Variants of a nanobody against a Legionella HTH merR-type domain-containing protein

Target sequence: MSDKKTGTMECEQLFSLSLQEISHSFGVTRETIIEIVQEGIVTVSRNESNEWLFDDEALRRIRTVIRLNQDLGVNLAGAGLVLDLLAEIDQLRGLLYSQKL

Starting nanobody: QVQLVESGGGLVQPGGSLRLSCAASGFSAEGYYVLKMGWFRQAPGQGLEAVAAISTSIGSTYYADSVKGRFTISRDNSKNTLYLQMNSLRAEDTAVYYCAALAMPLGPSDRVHKYWGQGTLVTVSS

In silico complex, binder last:
């Protein structure tokens, strides 16, 4: 794989973090972040060098997973389920707003 | 209160240099940790263009292809100030330049926030 950096930086990529940046910012190992991605808990994009980029939604979900583990002892599979259920609740609440407006 | 205040814009001839500064304040007091900072620009009649960014954790720098080799982003951690050194300026660099920060709350909220300065005008003209 070429290590040549090319391409124009886009606004959304400017506000994305790399794997190494997340690991340092959240104080967790790169392996932990990789596991979170492999569990399907977050969706990542890639730059032109095929490196993972994490947008603000991915950062939010990863932070929540880490907190569920640290505060409640929830493993990754359980944290993923909690996040999925929370998203469903948000979706249903949005439908209720639409009906009442 | 969180503030980003840009300075250093002005009128400069082609081939000249300018140094933009962005003073960041209030993030720690308002309970935010800054993840990344950067510069955007908007030329008249154009959309917003990302110019350069720097990671606050590891210091990695990122540049748009149009400014590579001419612009240098840096940060003074002790003063919480972001800089953009602009050399070899061209007419197409004329734009309003915005400082921006990506921050995460230290408290129970997990929402990531984007903050913007008011902008500083750079005009490259001869």
């Amino acid at each position: 794989m070429s290590d040549k950096k090319t391409g124009t930086m886009e606004c959304e990529q400017l506000f994305s973090l790399s794997l190494q940046e997340i690991s340092h910012s959240f104080g967790v190992t790169r392996e932990t972040i990789i596991e979170i991605v492999q569990e399907g808990i977050v969706t990542v994009s890639r730059n032109e060098s095929n490196e993972w980029l994490f947008d603000d939604e991915a950062l939010r979900r990863i932070r929540t997973v880490i907190r569920l583990n640290q505060d409640l002892g929830v493993n990754l599979a359980g944290a993923g389920l909690v996040l999925d259920l929370l998203a469903e609740i948000d979706q249903l609440r949005g439908l209720l707003y639409s009906q009442k407006l | 209160q969180v503030q980003l205040v840009e300075s250093g814009g002005g009128l400069v001839q082609p081939g000249g240099s300018l140094r933009l500064s962005c003073a960041a304040s209030g993030f720690s007091a308002e309970g935010y940790y800054v993840l990344k900072m950067g510069w955007f620009r908007q030329a008249p009649g154009q959309g917003l263009e990302a110019v350069a960014a720097i990671s606050t954790s590891i210091g990695s720098t990122y540049y748009a292809d149009s400014v590579k080799g001419r612009f240098t982003i840096s940060r003074d951690n002790s003063k919480n100030t972001l800089y953009l050194q602009m050399n070899s300026l061209r007419a197409e660099d004329t734009a309003v330049y915005y400082c921006a920060a990506l921050a995460m709350p230290l408290g129970p909220s997990d929402r990531v926030h984007k903050y913007w300065g008011q902008g500083t005008l750079v005009t490259v003209s001869s």

All structures and effects on binding here are a prediction model's plausible guesses, and none was measured.

The first round combined Y62E in the nanobody's CDR2 with L102I in CDR3 (numbering is sequential along each chain), and the pair scored below the starting design. Y62 had rested against target M9, and L102 against target F15. The mutant could not be placed reliably. Disturbing either hydrophobic contact could have been responsible, and the start remained the baseline.

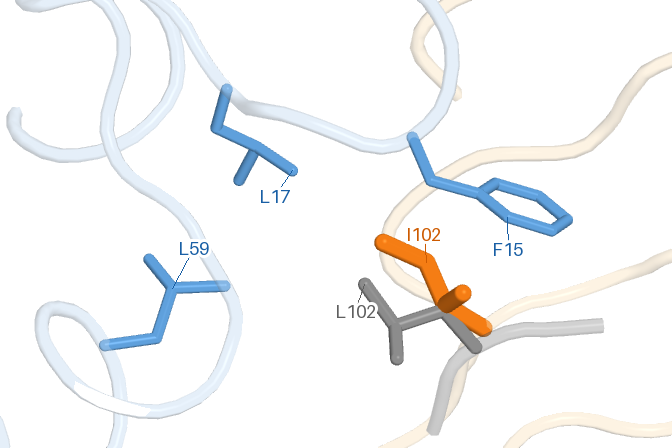
L102I with target F15, L17 and L59, showing the old side chain in gray, the new one in orange and target residues in blue. Here and below, any dashes link polar atoms that lie close in one sampled model; some don't hold up in repeat predictions, and the text doesn't count them.

Round 2 tried T61W in CDR2, which the calculation disfavored. T61 had no consistent target contact, and the tryptophan variant had no dependable binding position, so the contacts offered no explanation.

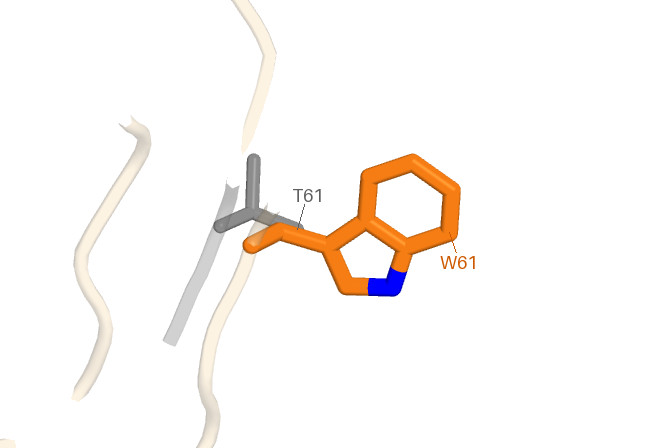
T61W, with no target residue near enough to draw.

In round 3, the CDR2 mutation S55A scored above the baseline and was carried forward. Alanine lay against target E21, as serine had. Binder S60 gained a hydrogen bond to that glutamate, while binder K36 lost its salt bridge to it and binder L48 left target C11. Removing the hydroxyl may have let CDR2 settle more comfortably around E21.

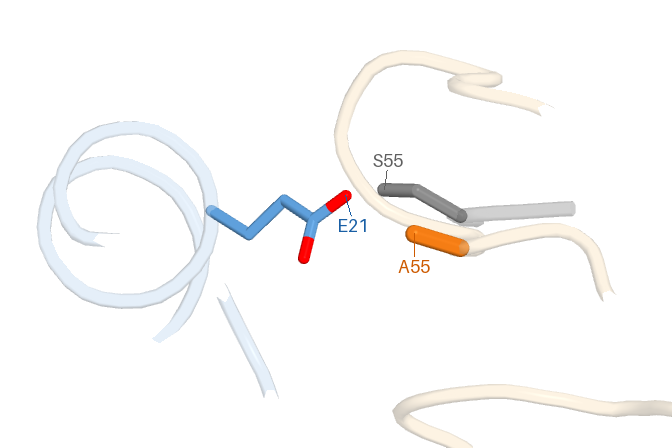
S55A beside target E21.

M104L in CDR3, the mutation in round 4, was inferior by the score. Leucine kept methionine's contacts with target F26 and R63, though binder A50 lost touch with target C11. A flexible, unbranched methionine may fit this patch better than a branched leucine.

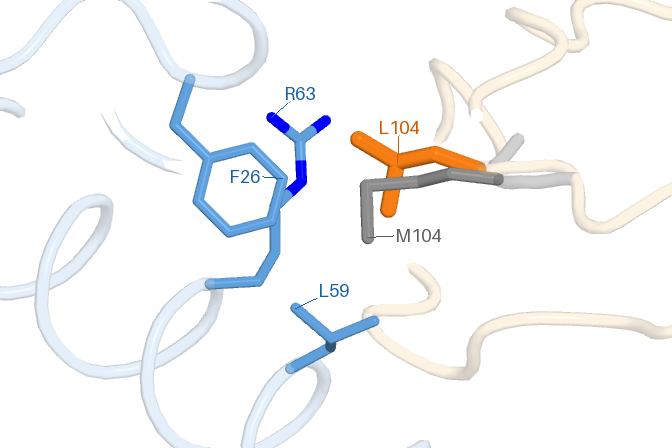
M104L with target F26, L59 and R63.

Round 5 made K114M in CDR3 and scored far below the baseline. The lysine had leaned on target F15, and with methionine no convincing complex emerged. Since methionine can also supply a nonpolar contact, the missing positive charge was a likely cause.

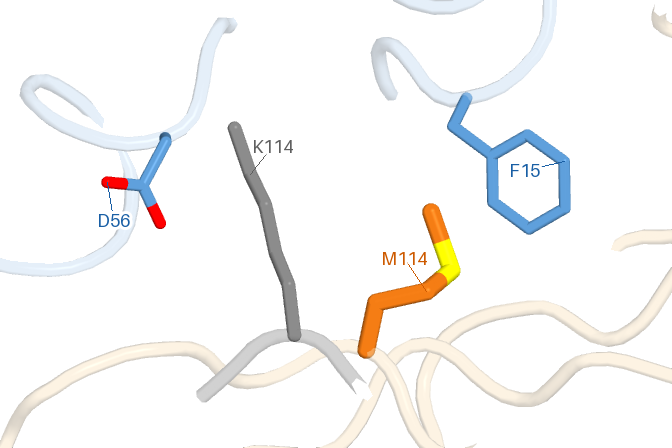
K114M near target F15 and D56.

Round 6 paired M104Q and S109Q in CDR3, a combination the calculation disfavored. Position 104 traded packing against target F26 and R63 for a hydrogen bond to R63. Position 109, which had only grazed target R63 and R67, gained a backbone hydrogen bond to R63. The new bonds apparently did not repay the lost packing, which included binder D110 against target T64.

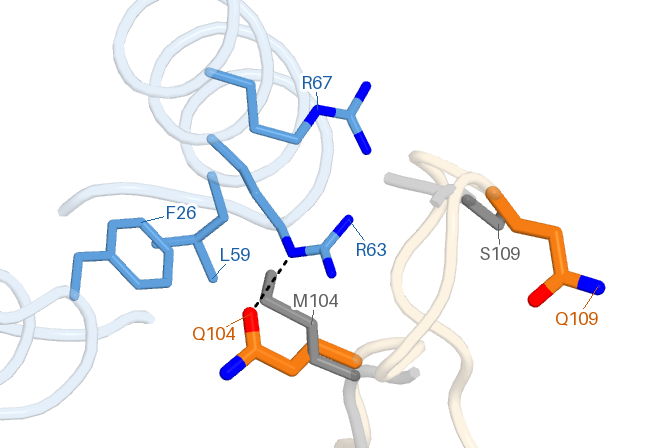
M104Q and S109Q with target F26, L59, R63 and R67.

With P105A in CDR3, round 7 scored about level with the baseline, and proline stayed. Both residues hydrogen-bonded to target R63 through the backbone, which may explain why the side chain mattered little.

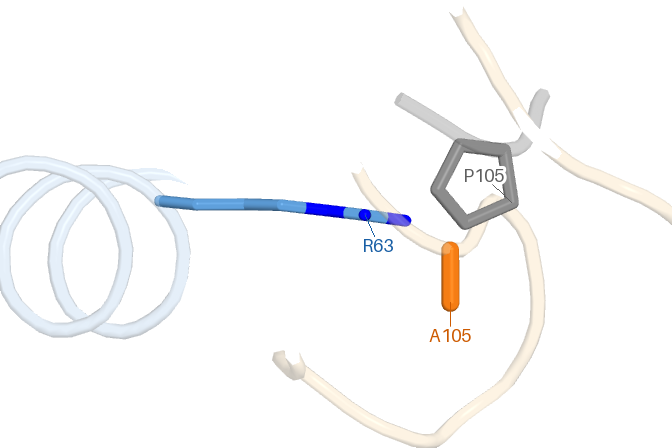
P105A beside target R63.

The CDR2 mutation A53W, in round 8, was strongly disfavored by the calculation. Alanine had sat against target L14, whereas the mutant could not be docked with confidence. There was probably no room for an indole ring where a methyl group had been.

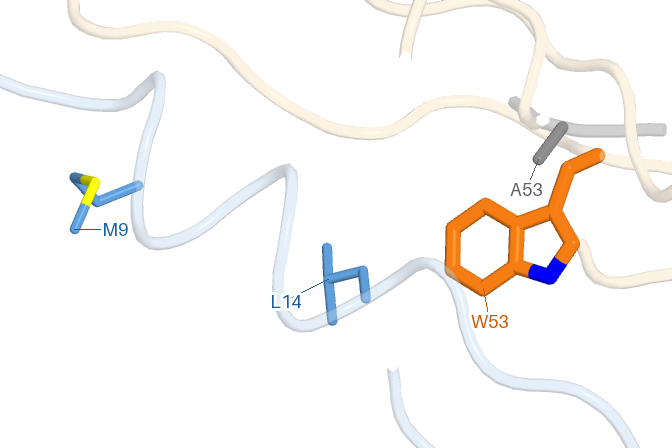
A53W with target M9 and L14.

Round 9 joined K36Q in CDR1 to Y62L in CDR2 and was far inferior by the score. K36 had hydrogen-bonded to the backbone of target L14 and S16 and touched L14 and L17. In this baseline, Y62 hydrogen-bonded to target E21. The mutant's placement was uncertain. Glutamine lacks lysine's charge and reach, and leucine has no hydroxyl, so either could have hurt.

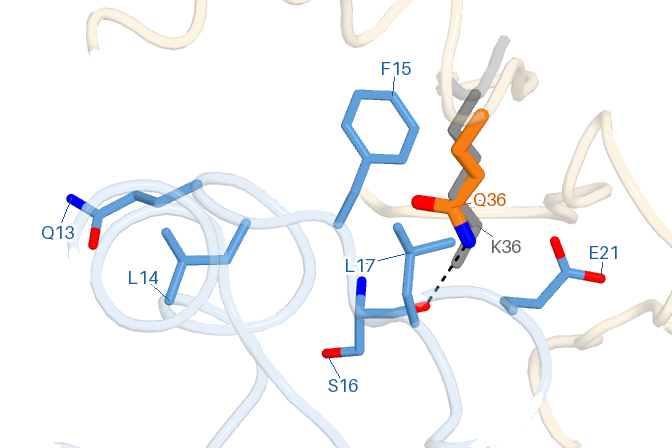
K36Q among target Q13, L14, F15, S16, L17 and E21.

In round 10, G107W in CDR3 scored below the baseline. Glycine's backbone had hydrogen-bonded to target R63 and R67, but tryptophan merely brushed R63. Glycine permits backbone angles that other residues resist, and the loop may have needed them to meet the arginines.

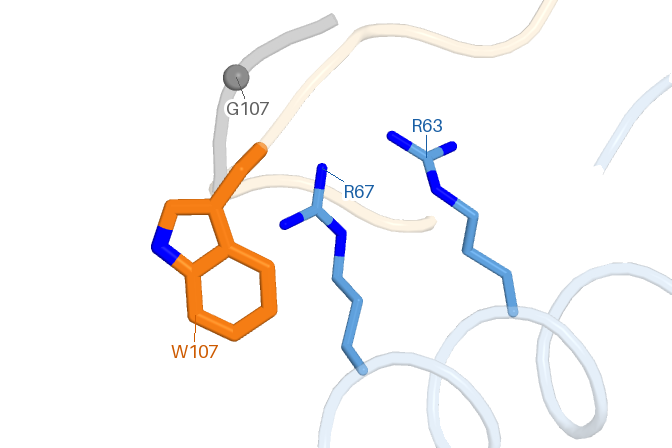
G107W with target R63 and R67.

Round 11 introduced G38Y in CDR1, and the calculation heavily disfavored it. Glycine had made no lasting contact, while tyrosine reached target L14 and F15 and hydrogen-bonded to the L14 backbone. However, binder Y62 lost its bond to target E21, and binder A100 and D110 lost packing against target F15 and R63, respectively. The ring seemingly gained its contacts by displacing others.

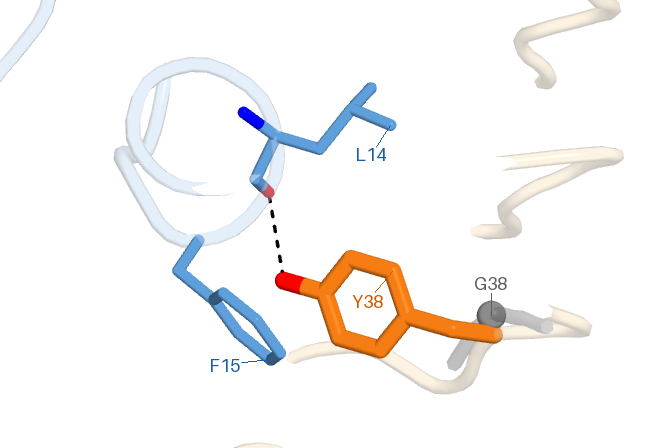
G38Y beside target L14 and F15.

A55N in CDR2 put round 12 far below the baseline in score. Asparagine still met target E21, but the nanobody shifted. New salt bridges linked binder K36 to target E21 and binder D110 to target R60, while binder L35 left target L17 and binder Y62 lost its bond to E21. With alanine ahead of both serine and asparagine, this position appeared to prefer a small, nonpolar side chain.

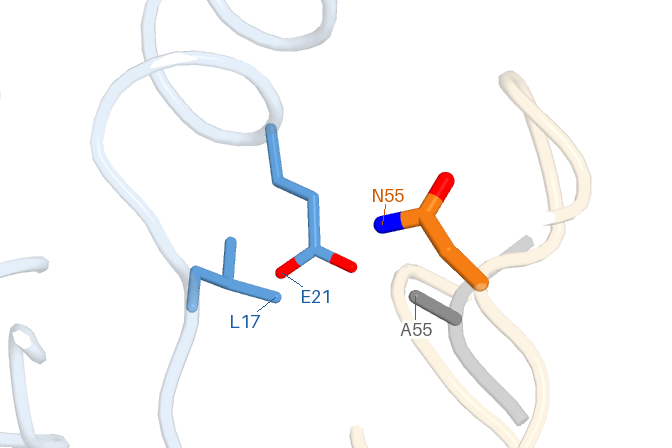
A55N with target L17 and E21.

Round 13 combined I58G in CDR2 with D110G in CDR3 and proved much inferior by the score. I58 had covered target Q20, E21 and H24. D110 had touched target R63, hydrogen-bonded to T64 and formed a salt bridge with R67. With both side chains gone, no reliable arrangement was predicted, and their separate costs remained unknown.

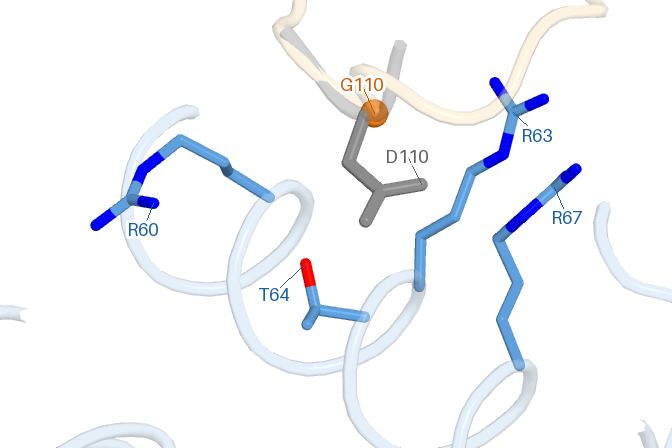
D110G with target R60, R63, T64 and R67.

Round 14 tested M104Q alone, which scored below the baseline. Glutamine only skimmed target S25, F26 and R63, where methionine had packed against F26 and R63. Binder D110 also lost packing and moved its salt bridge from target R67 to R60. The polar replacement was thus unfavorable even without S109Q.

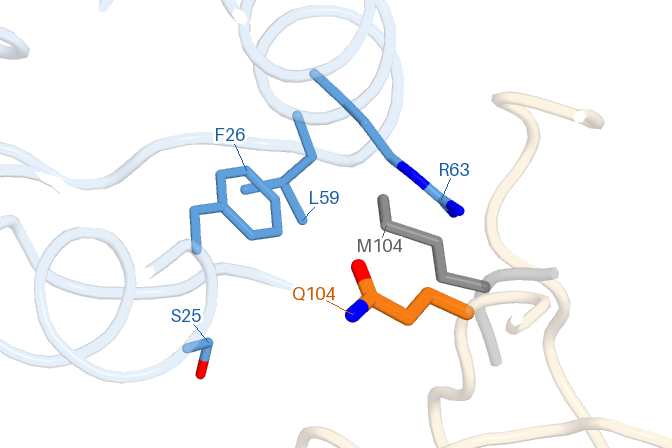
M104Q with target S25, F26, L59 and R63.

L35Y in CDR1 and Y62F in CDR2 came together in round 15 and were strongly disfavored by the calculation. L35 had nestled against target L17, and Y62 had hydrogen-bonded to target E21. The model found no trustworthy fit for the mutant. Crowding at 35, the missing hydroxyl at 62, or both could account for this.

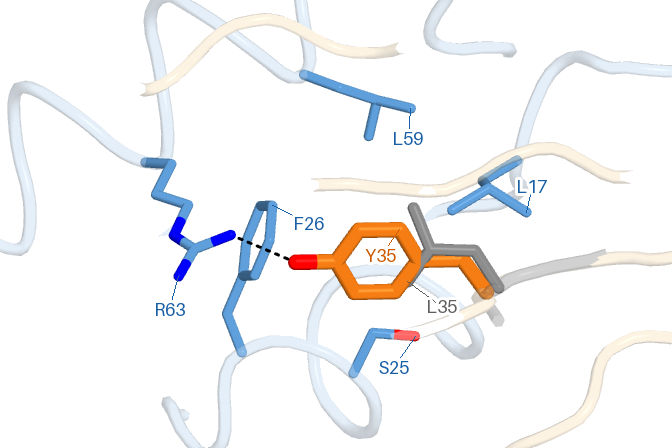
L35Y with target L17, S25, F26, L59 and R63.

In round 16, K114R in CDR3 was superior by the score and joined S55A in the baseline. Arginine kept the contact with target F15 and added salt bridges to target E12 and D56. Its longer reach and broad charged tip probably let it span these acidic residues, consistent with the poor showing of uncharged methionine.

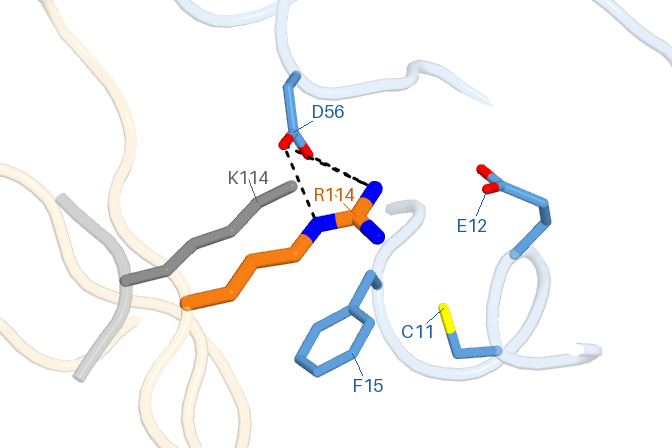
K114R with target C11, E12, F15 and D56.

Round 17 made A101W and H113E in CDR3, and the pair scored above the baseline and was kept. Position 101 still only grazed target F15, and 113 still had no regular partner. Elsewhere, binder Y33 and S57 gained contact with target S25, and S57 hydrogen-bonded to the backbone of target E21. Some CDR3 packing against target D56, L59 and R63 disappeared. The benefit may have come indirectly through loop shape, and could not be assigned to either mutation.

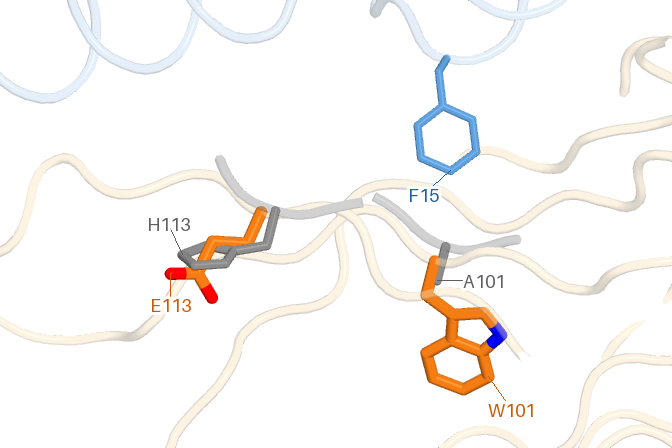
A101W and H113E with target F15.

Round 18 applied M104Q to this new baseline, and the calculation disfavored it. Glutamine stayed against target R63 but lost F26. Binder P108 gained a backbone hydrogen bond to target R67, while binder R111 lost its own to R63. Every glutamine variant at 104 had lost or loosened the F26 contact, suggesting that this ring needed a nonpolar partner.

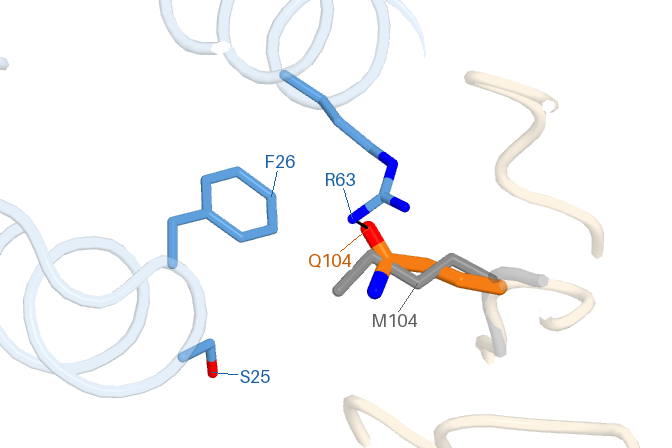
M104Q with target S25, F26 and R63.

The best design of the series carried S55A, A101W, H113E and K114R. It scored far above the start, and its interface was predicted with moderate confidence.

Final nanobody: QVQLVESGGGLVQPGGSLRLSCAASGFSAEGYYVLKMGWFRQAPGQGLEAVAAIATSIGSTYYADSVKGRFTISRDNSKNTLYLQMNSLRAEDTAVYYCAWLAMPLGPSDRVERYWGQGTLVTVSS

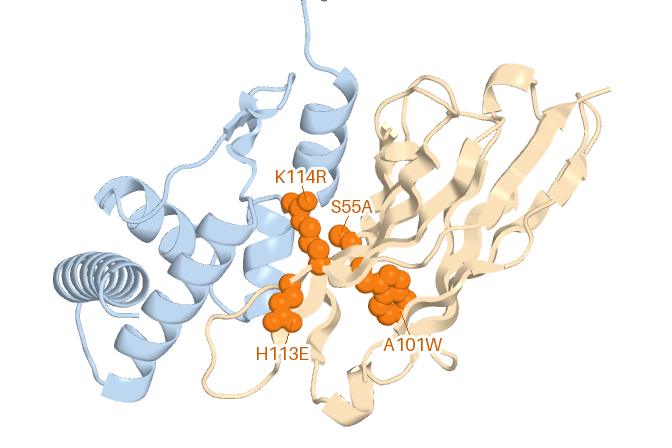
The final complex, with the target in pale blue, the binder in pale orange and side chains that differ from the start as orange spheres.

Against this target, the predictions favored nonpolar cover for C11, L14, F15 and L17, supplied by binder L35, F40, L48, A50, A100 and L102. Beside that patch, binder K36 bonded to the target backbone, and arginine was preferred at 114, where it reached target E12 and D56. Around target E21, the favored arrangement was a small alanine at binder position 55, packing from I58, and hydrogen bonds from S57, S60 and Y62. Methionine at 104 suited target F26 and R63 best among the residues tried, while the CDR3 backbone engaged target R60 and R63 and binder D110 bonded to target T64.

The predictions argued against bulky aromatics at binder positions 38, 53, 61 and 107, asparagine at 55, leucine or glutamine at 104, and loss of the charge at 114. They also tended to disfavor new hydrogen bonds or salt bridges that came with crowding or a shift of the whole nanobody.